Designing a minibinder against a Pseudorhodoplanes nuclear transport factor 2 family protein

A lone aspartate stands out among the leucines, alanines and methionines of this site on a nuclear transport factor 2 family protein from Pseudorhodoplanes sp. All structures and binding effects described here are computed, not measured.

Target sequence: MTREQMLDAMGAAYAARVSGDVDRILAIFAPDAKFALNAAPPQTSVAVATEGSTGMRAALTQLVNAFEFQKLDVIDSVVEGSKAAIRIRFTVKARATGKIGVTEALDLIEFRDGKIASYTQFLDTAIADRLMMPSSASA

Starting binder, 69 residues: KLSFFLIIFKYLLKAIKFLDDDDDDFDDKIDELKKEFKEEIKDFSPEERKLLLKYFKAIVKFVKKIKNQ

Computed backbone of the complex, before any changes:
Amino acid sequence: MTREQMLDAMGAAYAARVSGDVDRILAIFAPDAKFALNAAPPQTSVAVATEGSTGMRAALTQLVNAFEFQKLDVIDSVVEGSKAAIRIRFTVKARATGKIGVTEALDLIEFRDGKIASYTQFLDTAIADRLMMPSSASA
Amino acid sequence: KLSFFLIIFKYLLKAIKFLDDDDDDFDDKIDELKKEFKEEIKDFSPEERKLLLKYFKAIVKFVKKIKNQ
Repeated sequence: MTREQMLDAMGAAYAARVSGDVDRILAIFAPDAKFALNAAPPQTSVAVATEGSTGMRAALTQLVNAFEFQKLDVIDSVVEGSKAAIRIRFTVKARATGKIGVTEALDLIEFRDGKIASYTQFLDTAIADRLMMPSSASA
Repeated sequence: KLSFFLIIFKYLLKAIKFLDDDDDDFDDKIDELKKEFKEEIKDFSPEERKLLLKYFKAIVKFVKKIKNQ
């Protein structure tokens, strides 16, 4: 894949995430793709999808249900070989609390055969935690 | 201490793995996972533990719904 093809594929993935379309998200990933949040893939990540996408579909469905992504911008990208590093800025709503925040993430992606084979996201967990916590109405 | 989000995500992924072909001991696996979760969160405040348990129960409900489809 060229740099342009990789960035176009990630643009489609981000659009699918913003729309909450789990089927479109899954279509971009290899069936054996690794997915990790704030963890190095070989030691601490859990492969979400292997053969049969039931596990990955379940994880993505729960993430999409729990966190609605609005307005997402790619603000930096670096590509080398089949690997991309992409910095995104986005608005996120936690549905359990209704809280909304603006945050950034760094995505490390490796492609294989035109599909995402590995996706590791590093995100700001302090913002995520704040969004998950109910408001202290008495404070 | 570890992030609420990362703890919940970790246990979501652990629970989802039980959807792979080990049907006969699913409830036992969930019970054992709950014990592991309670140990993981033991040093959080009572209010924090209550919230974390609420999210954990939602995970179990979600995974049971998928299993029964």

That aspartate, target D129, hydrogen-bonds to binder S3 and to the backbone of binder F4 and F5. The binder's first helix lies across the site, and its third helix touches target A58, T61, Q62 and the stretch from M132 to P134. Mutations always refer to the binder, and each design is compared with its parent, the best design so far.

L6F/F9Y/L12I/I16L scores far below the starting parent. No reliable pose emerges, so only the old contacts offer clues. Binder F9 rests against target F35, L37 and L63, where a tyrosine hydroxyl may lack a partner, although any of these first-helix mutations could contribute.

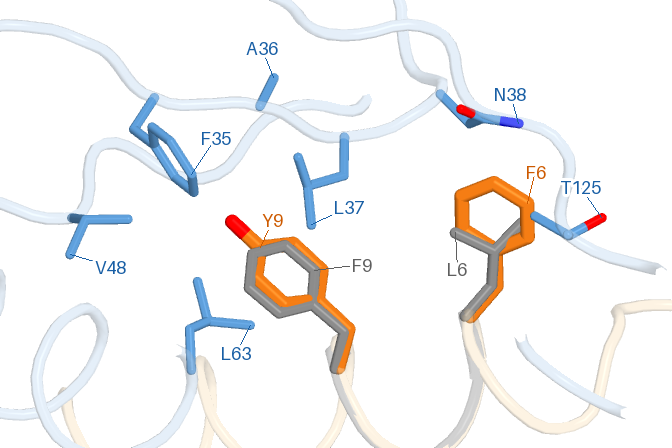
F9Y and L6F overlaid on the parent's pose near target F35, L37, N38 and L63, with old side chains gray, new ones orange and target residues blue. In every panel, a dashed line is a polar contact in that particular model; the discussion ignores those that don't recur across predictions.

S3R/F5E/L13I/F62H brings a large predicted loss, and its placement is uncertain. Binder F5 normally nestles among target L37, F67, L123, A128 and M132. Glutamate would put a charge in that hydrophobic pocket, close to the like charge of target D129, making it a plausible culprit.

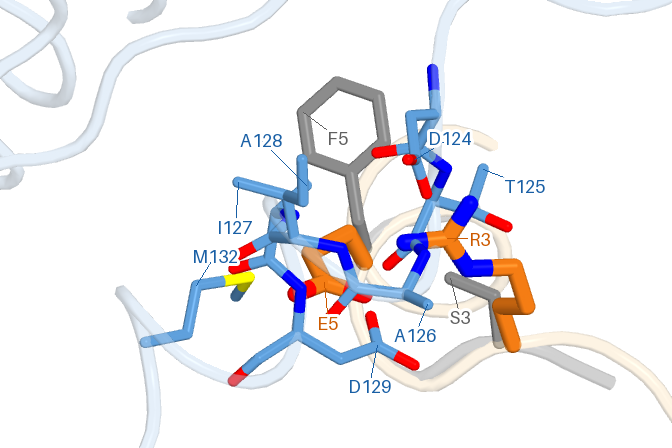
F5E and S3R overlaid on the parent's pose near target T125, A128, D129 and M132.

With S3L/F5L/I8N/L13V, predicted affinity is much lower, and the binder finds no dependable position. Leucine keeps position 5 hydrophobic but may underfill the pocket. S3L also removes the hydroxyl available to target D129, and I8N puts a polar group beside target M132.

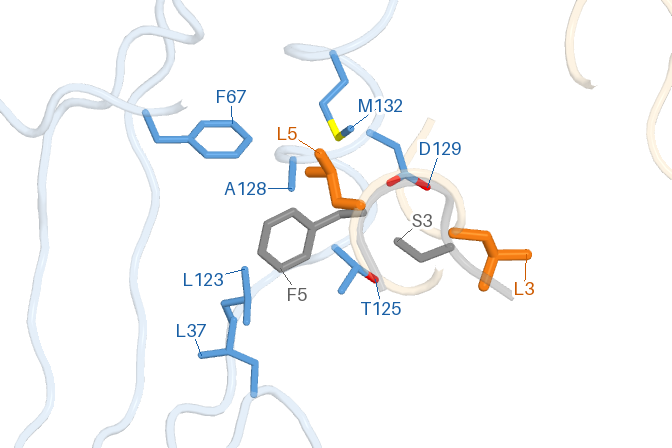
F5L and S3L overlaid on the parent's pose near target L37, F67, T125 and D129.

S3H/L12W/L13K/L51Y underperforms badly in silico, leaving no trustworthy complex. In the parent, binder L13 touches target V46 and V48, poor company for a charged lysine. Tryptophan at 12 may also crowd the target helix around Q62.

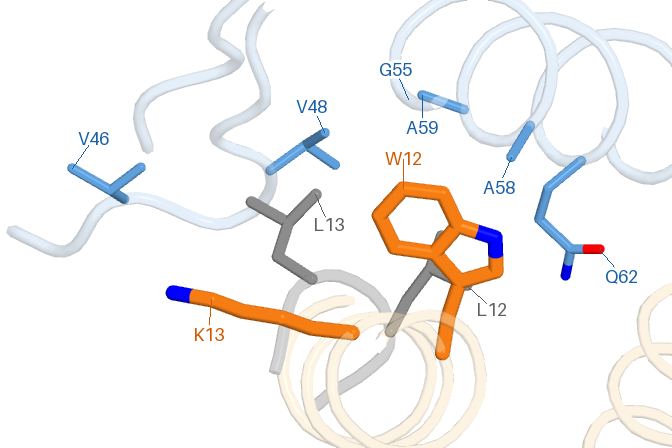
L12W and L13K near target V46, V48, A58 and Q62.

F4L/I16V/L51V scores above the parent and replaces it. Binder L4 keeps the backbone hydrogen bond to target D129 and now nestles against target D129, M132 and M133, while binder V51 adds target M132. Binder V16 retains its neighbors, and L12 newly reaches target A59 and L63. Smaller side chains may let the helices settle closer, despite binder I8 losing its contact with target M132 and Y55 its hydrogen bond there.

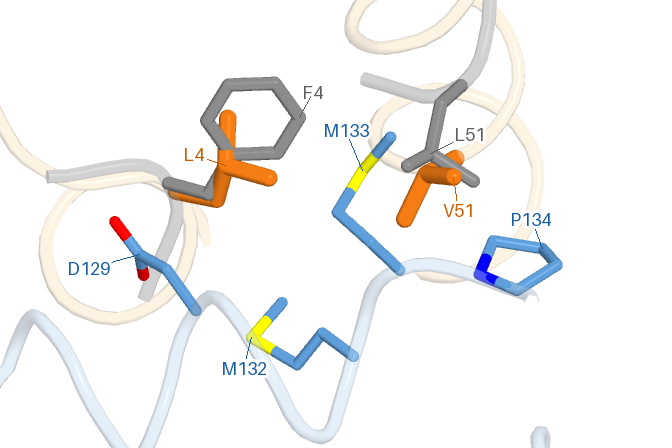
F4L and L51V beside target D129, M132, M133 and P134.

L6S/D20L/Y55V/I59K is far inferior by the score. The binder moves to a different pose, with L20 against target E80 and K83. In the parent, binder D20 hydrogen-bonds to target S53 and the backbone of T54 and G55, which a leucine side chain cannot do. Shrinking binder L6 and Y55 may further loosen the original arrangement.

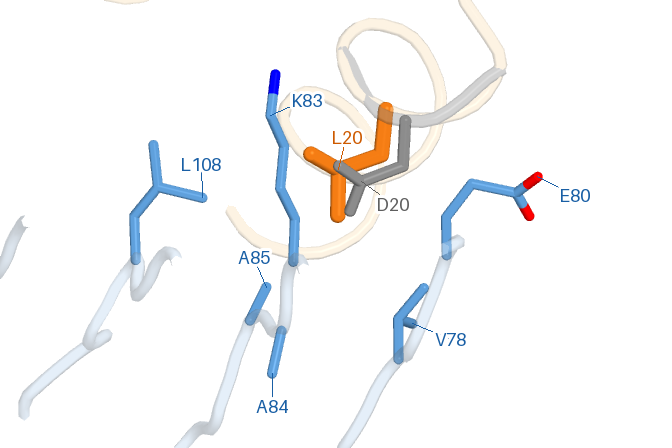
D20L, with the parent laid onto the new pose, near target V78, E80 and K83.

F5M/L13F/Y55I/F62Y gives a predicted loss. Binder M5 stays in the pocket but loses target L37 and L123, while I55 gives up target A96 and only grazes M132. Binder F13 gains neighbors, including target F35 and L37, and Y62 keeps the old ones. Added contact in one place apparently fails to offset losses elsewhere.

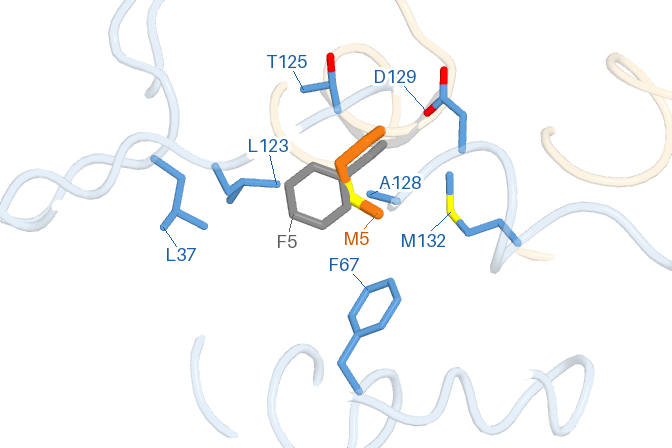
F5M near target L37, F67, L123, A128 and M132.

For F5I/L6E/D20L/E48A, predicted affinity falls sharply and no pose is convincing. Branched isoleucine may fit the pocket poorly compared with a flat ring. Glutamate at 6 brings a charge where leucine touches target N38 and T125, and the hydrogen bonds of binder D20 are again forfeited.

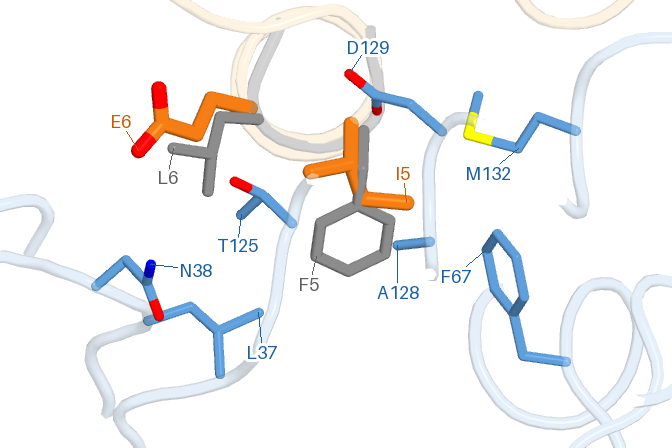
F5I and L6E overlaid on the parent's pose near target L37, N38, F67 and T125.

L4H/L6D/L12W/L13W scores well below the parent, without a credible pose. Two interface leucines become polar and two become much bulkier. Binder L12 sits against target A59, Q62 and L63, where there is probably little room for tryptophan.

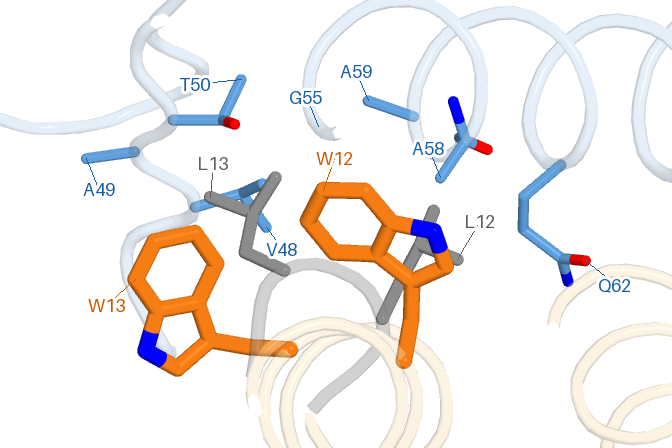
L12W and L13W near target V48, A58, A59 and Q62.

L4T/V16R/E47F/I66M produces a steep predicted loss and an unresolved placement. Binder V16 faces target G55, A58 and A59, a close-fitting surface with no acidic partner for arginine. Threonine at 4 would also offer target M132 and M133 less hydrophobic surface.

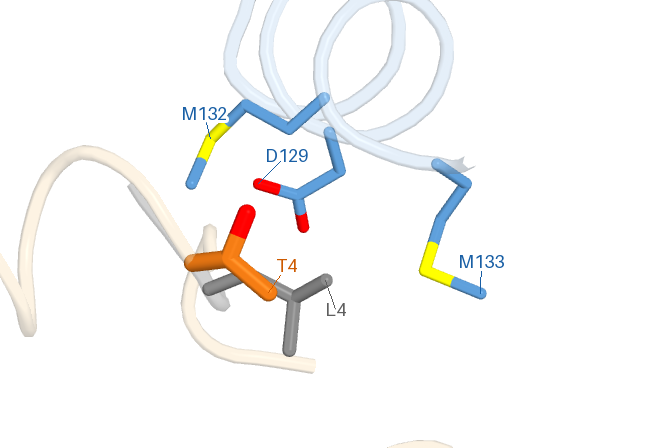
L4T overlaid on the parent's pose beside target D129, M132 and M133.

F9M/I30L/F62L/K65E outperforms the parent in silico and is carried forward. Binder M9 gives up target F35, keeps L37 and L63, and adds V48 and A59, so a flexible chain may follow this groove better than a ring. Binder L62 preserves the contacts with target A58, T61 and Q62. Positions 30 and 65 make no lasting contact, and no mutation can be credited alone.

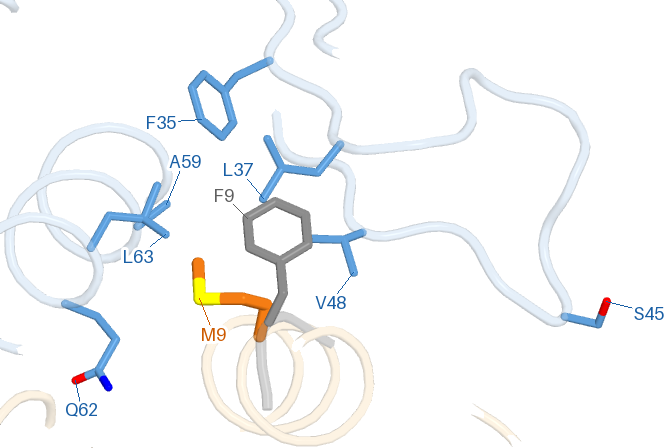
F9M among target F35, L37, V48, A59 and L63.

K10R/F26M/I66L leaves predicted affinity essentially unchanged, so the parent stays. Where lysine only brushes target V48, binder R10 hydrogen-bonds to the backbone of target S45. Binder L66 adds target R57 to its contact with A58, but binder I59 loses target Q62. Position 26 makes no persistent contact.

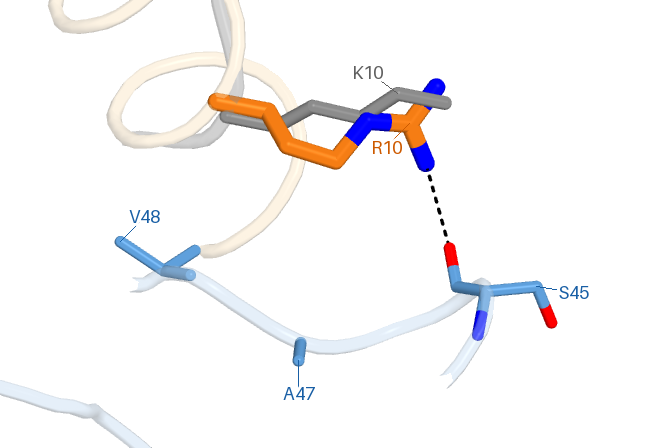
K10R near target S45, A47 and V48.

K1R/K10R/D25E/I66L yields a predicted gain and becomes the parent. Binder R10 again bonds to the backbone of target S45, and L66 touches target A58. Binder F5 recovers target M132, which it lost when M9 arrived, and M9 adds target Q62. This design differs from the previous one only at positions 1, 25 and 26, none in steady contact with the target, so direct contacts at the mutated sites do not explain the difference.

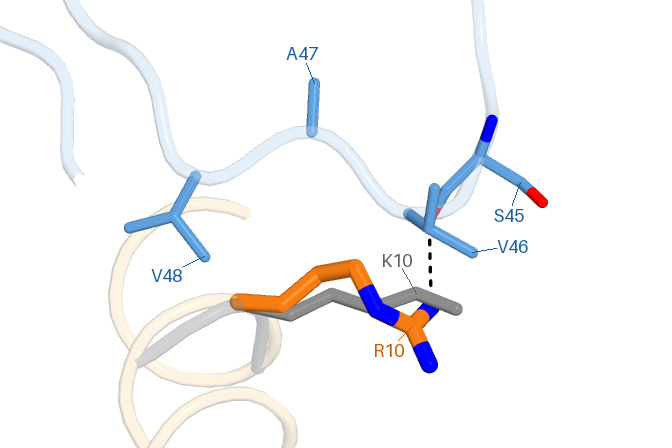
K10R near target S45, V46, A47 and V48.

F5A/E48R/L62Q/L66F falls far below the parent in score, with no well-defined complex. Alanine would leave the pocket around target L37, F67 and L123 largely empty. Glutamine at 62 also makes the contact with target A58 and T61 more polar.

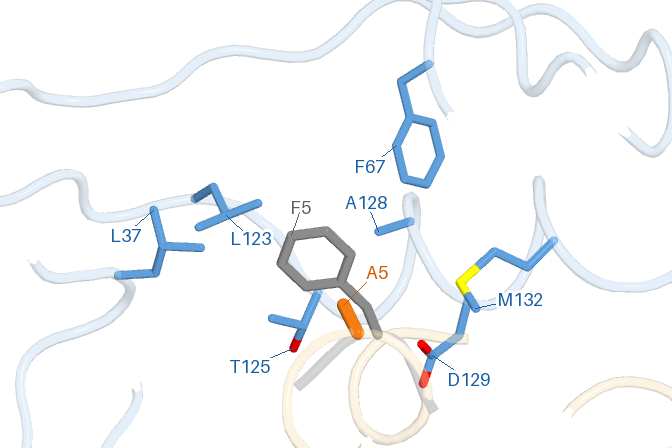
F5A overlaid on the parent's pose near target L37, F67, L123 and M132.

S3W/L6A/V16L is markedly inferior by the score, and its pose is unreliable. Binder S3 and V16 touch the target only lightly in the parent, yet larger replacements may not fit. Alanine at 6 probably sacrifices the contact with target T125.

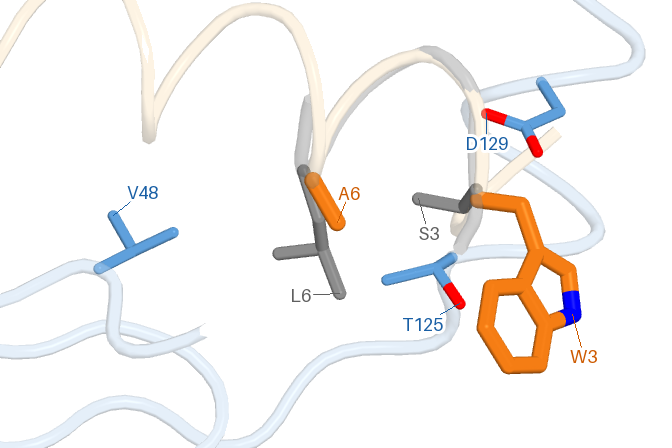
L6A and S3W overlaid on the parent's pose near target V48, T125 and D129.

With L2P/M9F/I59M, predicted affinity is lower. Proline loses the contact that binder L2 makes with target V46. Binder F9 keeps most of methionine's neighbors but misses target Q62, which binder M59 still touches. The result fits a preference for methionine at 9 without isolating it.

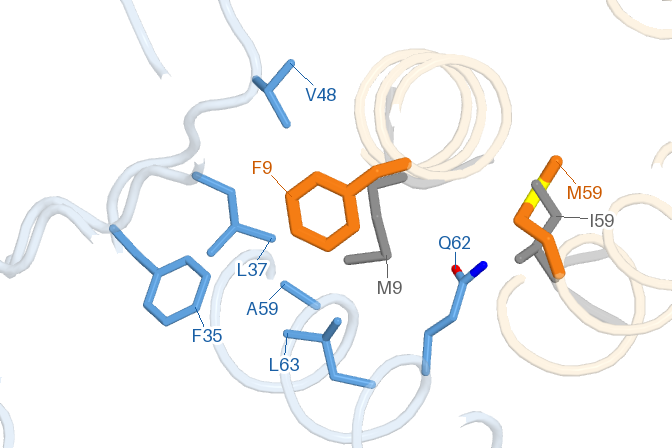
M9F and I59M near target L37, V48, A59, Q62 and L63.

The best design overall carries F4L/I16V/L51V, F9M/I30L/F62L/K65E and K1R/K10R/D25E/I66L. It scores far above the start, and its interface is predicted with confidence.

Final binder: RLSLFLIIMRYLLKAVKFLDDDDDEFDDKLDELKKEFKEEIKDFSPEERKVLLKYFKAIVKLVKELKNQ

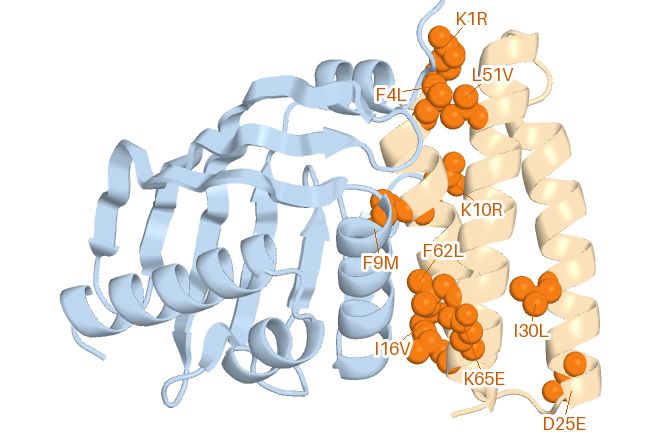
The final complex, with the target pale blue, the binder pale orange and side chains that differ from the start as orange spheres.

Because mutations always come in groups, the lessons for single positions are inferences. The predictions favor phenylalanine at binder position 5, filling the pocket of target L37, L63, F67, L123, A128 and M132, with the binder backbone at 4 and 5 hydrogen-bonded to target D129. Every design that replaces this ring scores lower.

Around it, the predictions favor medium-sized hydrophobic side chains: leucine at binder 4, 6, 12 and 13, flexible methionine at 9, and a compact valine at 16. On the third helix, binder V51 and Y55 suit the target's M132 region, while binder L62 and L66 cover target A58. Arginine at binder 10 offers a hydrogen bond to the backbone of target S45, though its benefit is unproven. The patterns to avoid are charges on the first helix's hydrophobic face, tryptophan at 12 or 13, larger side chains at 3 or 16, and loss of the leucine at 6.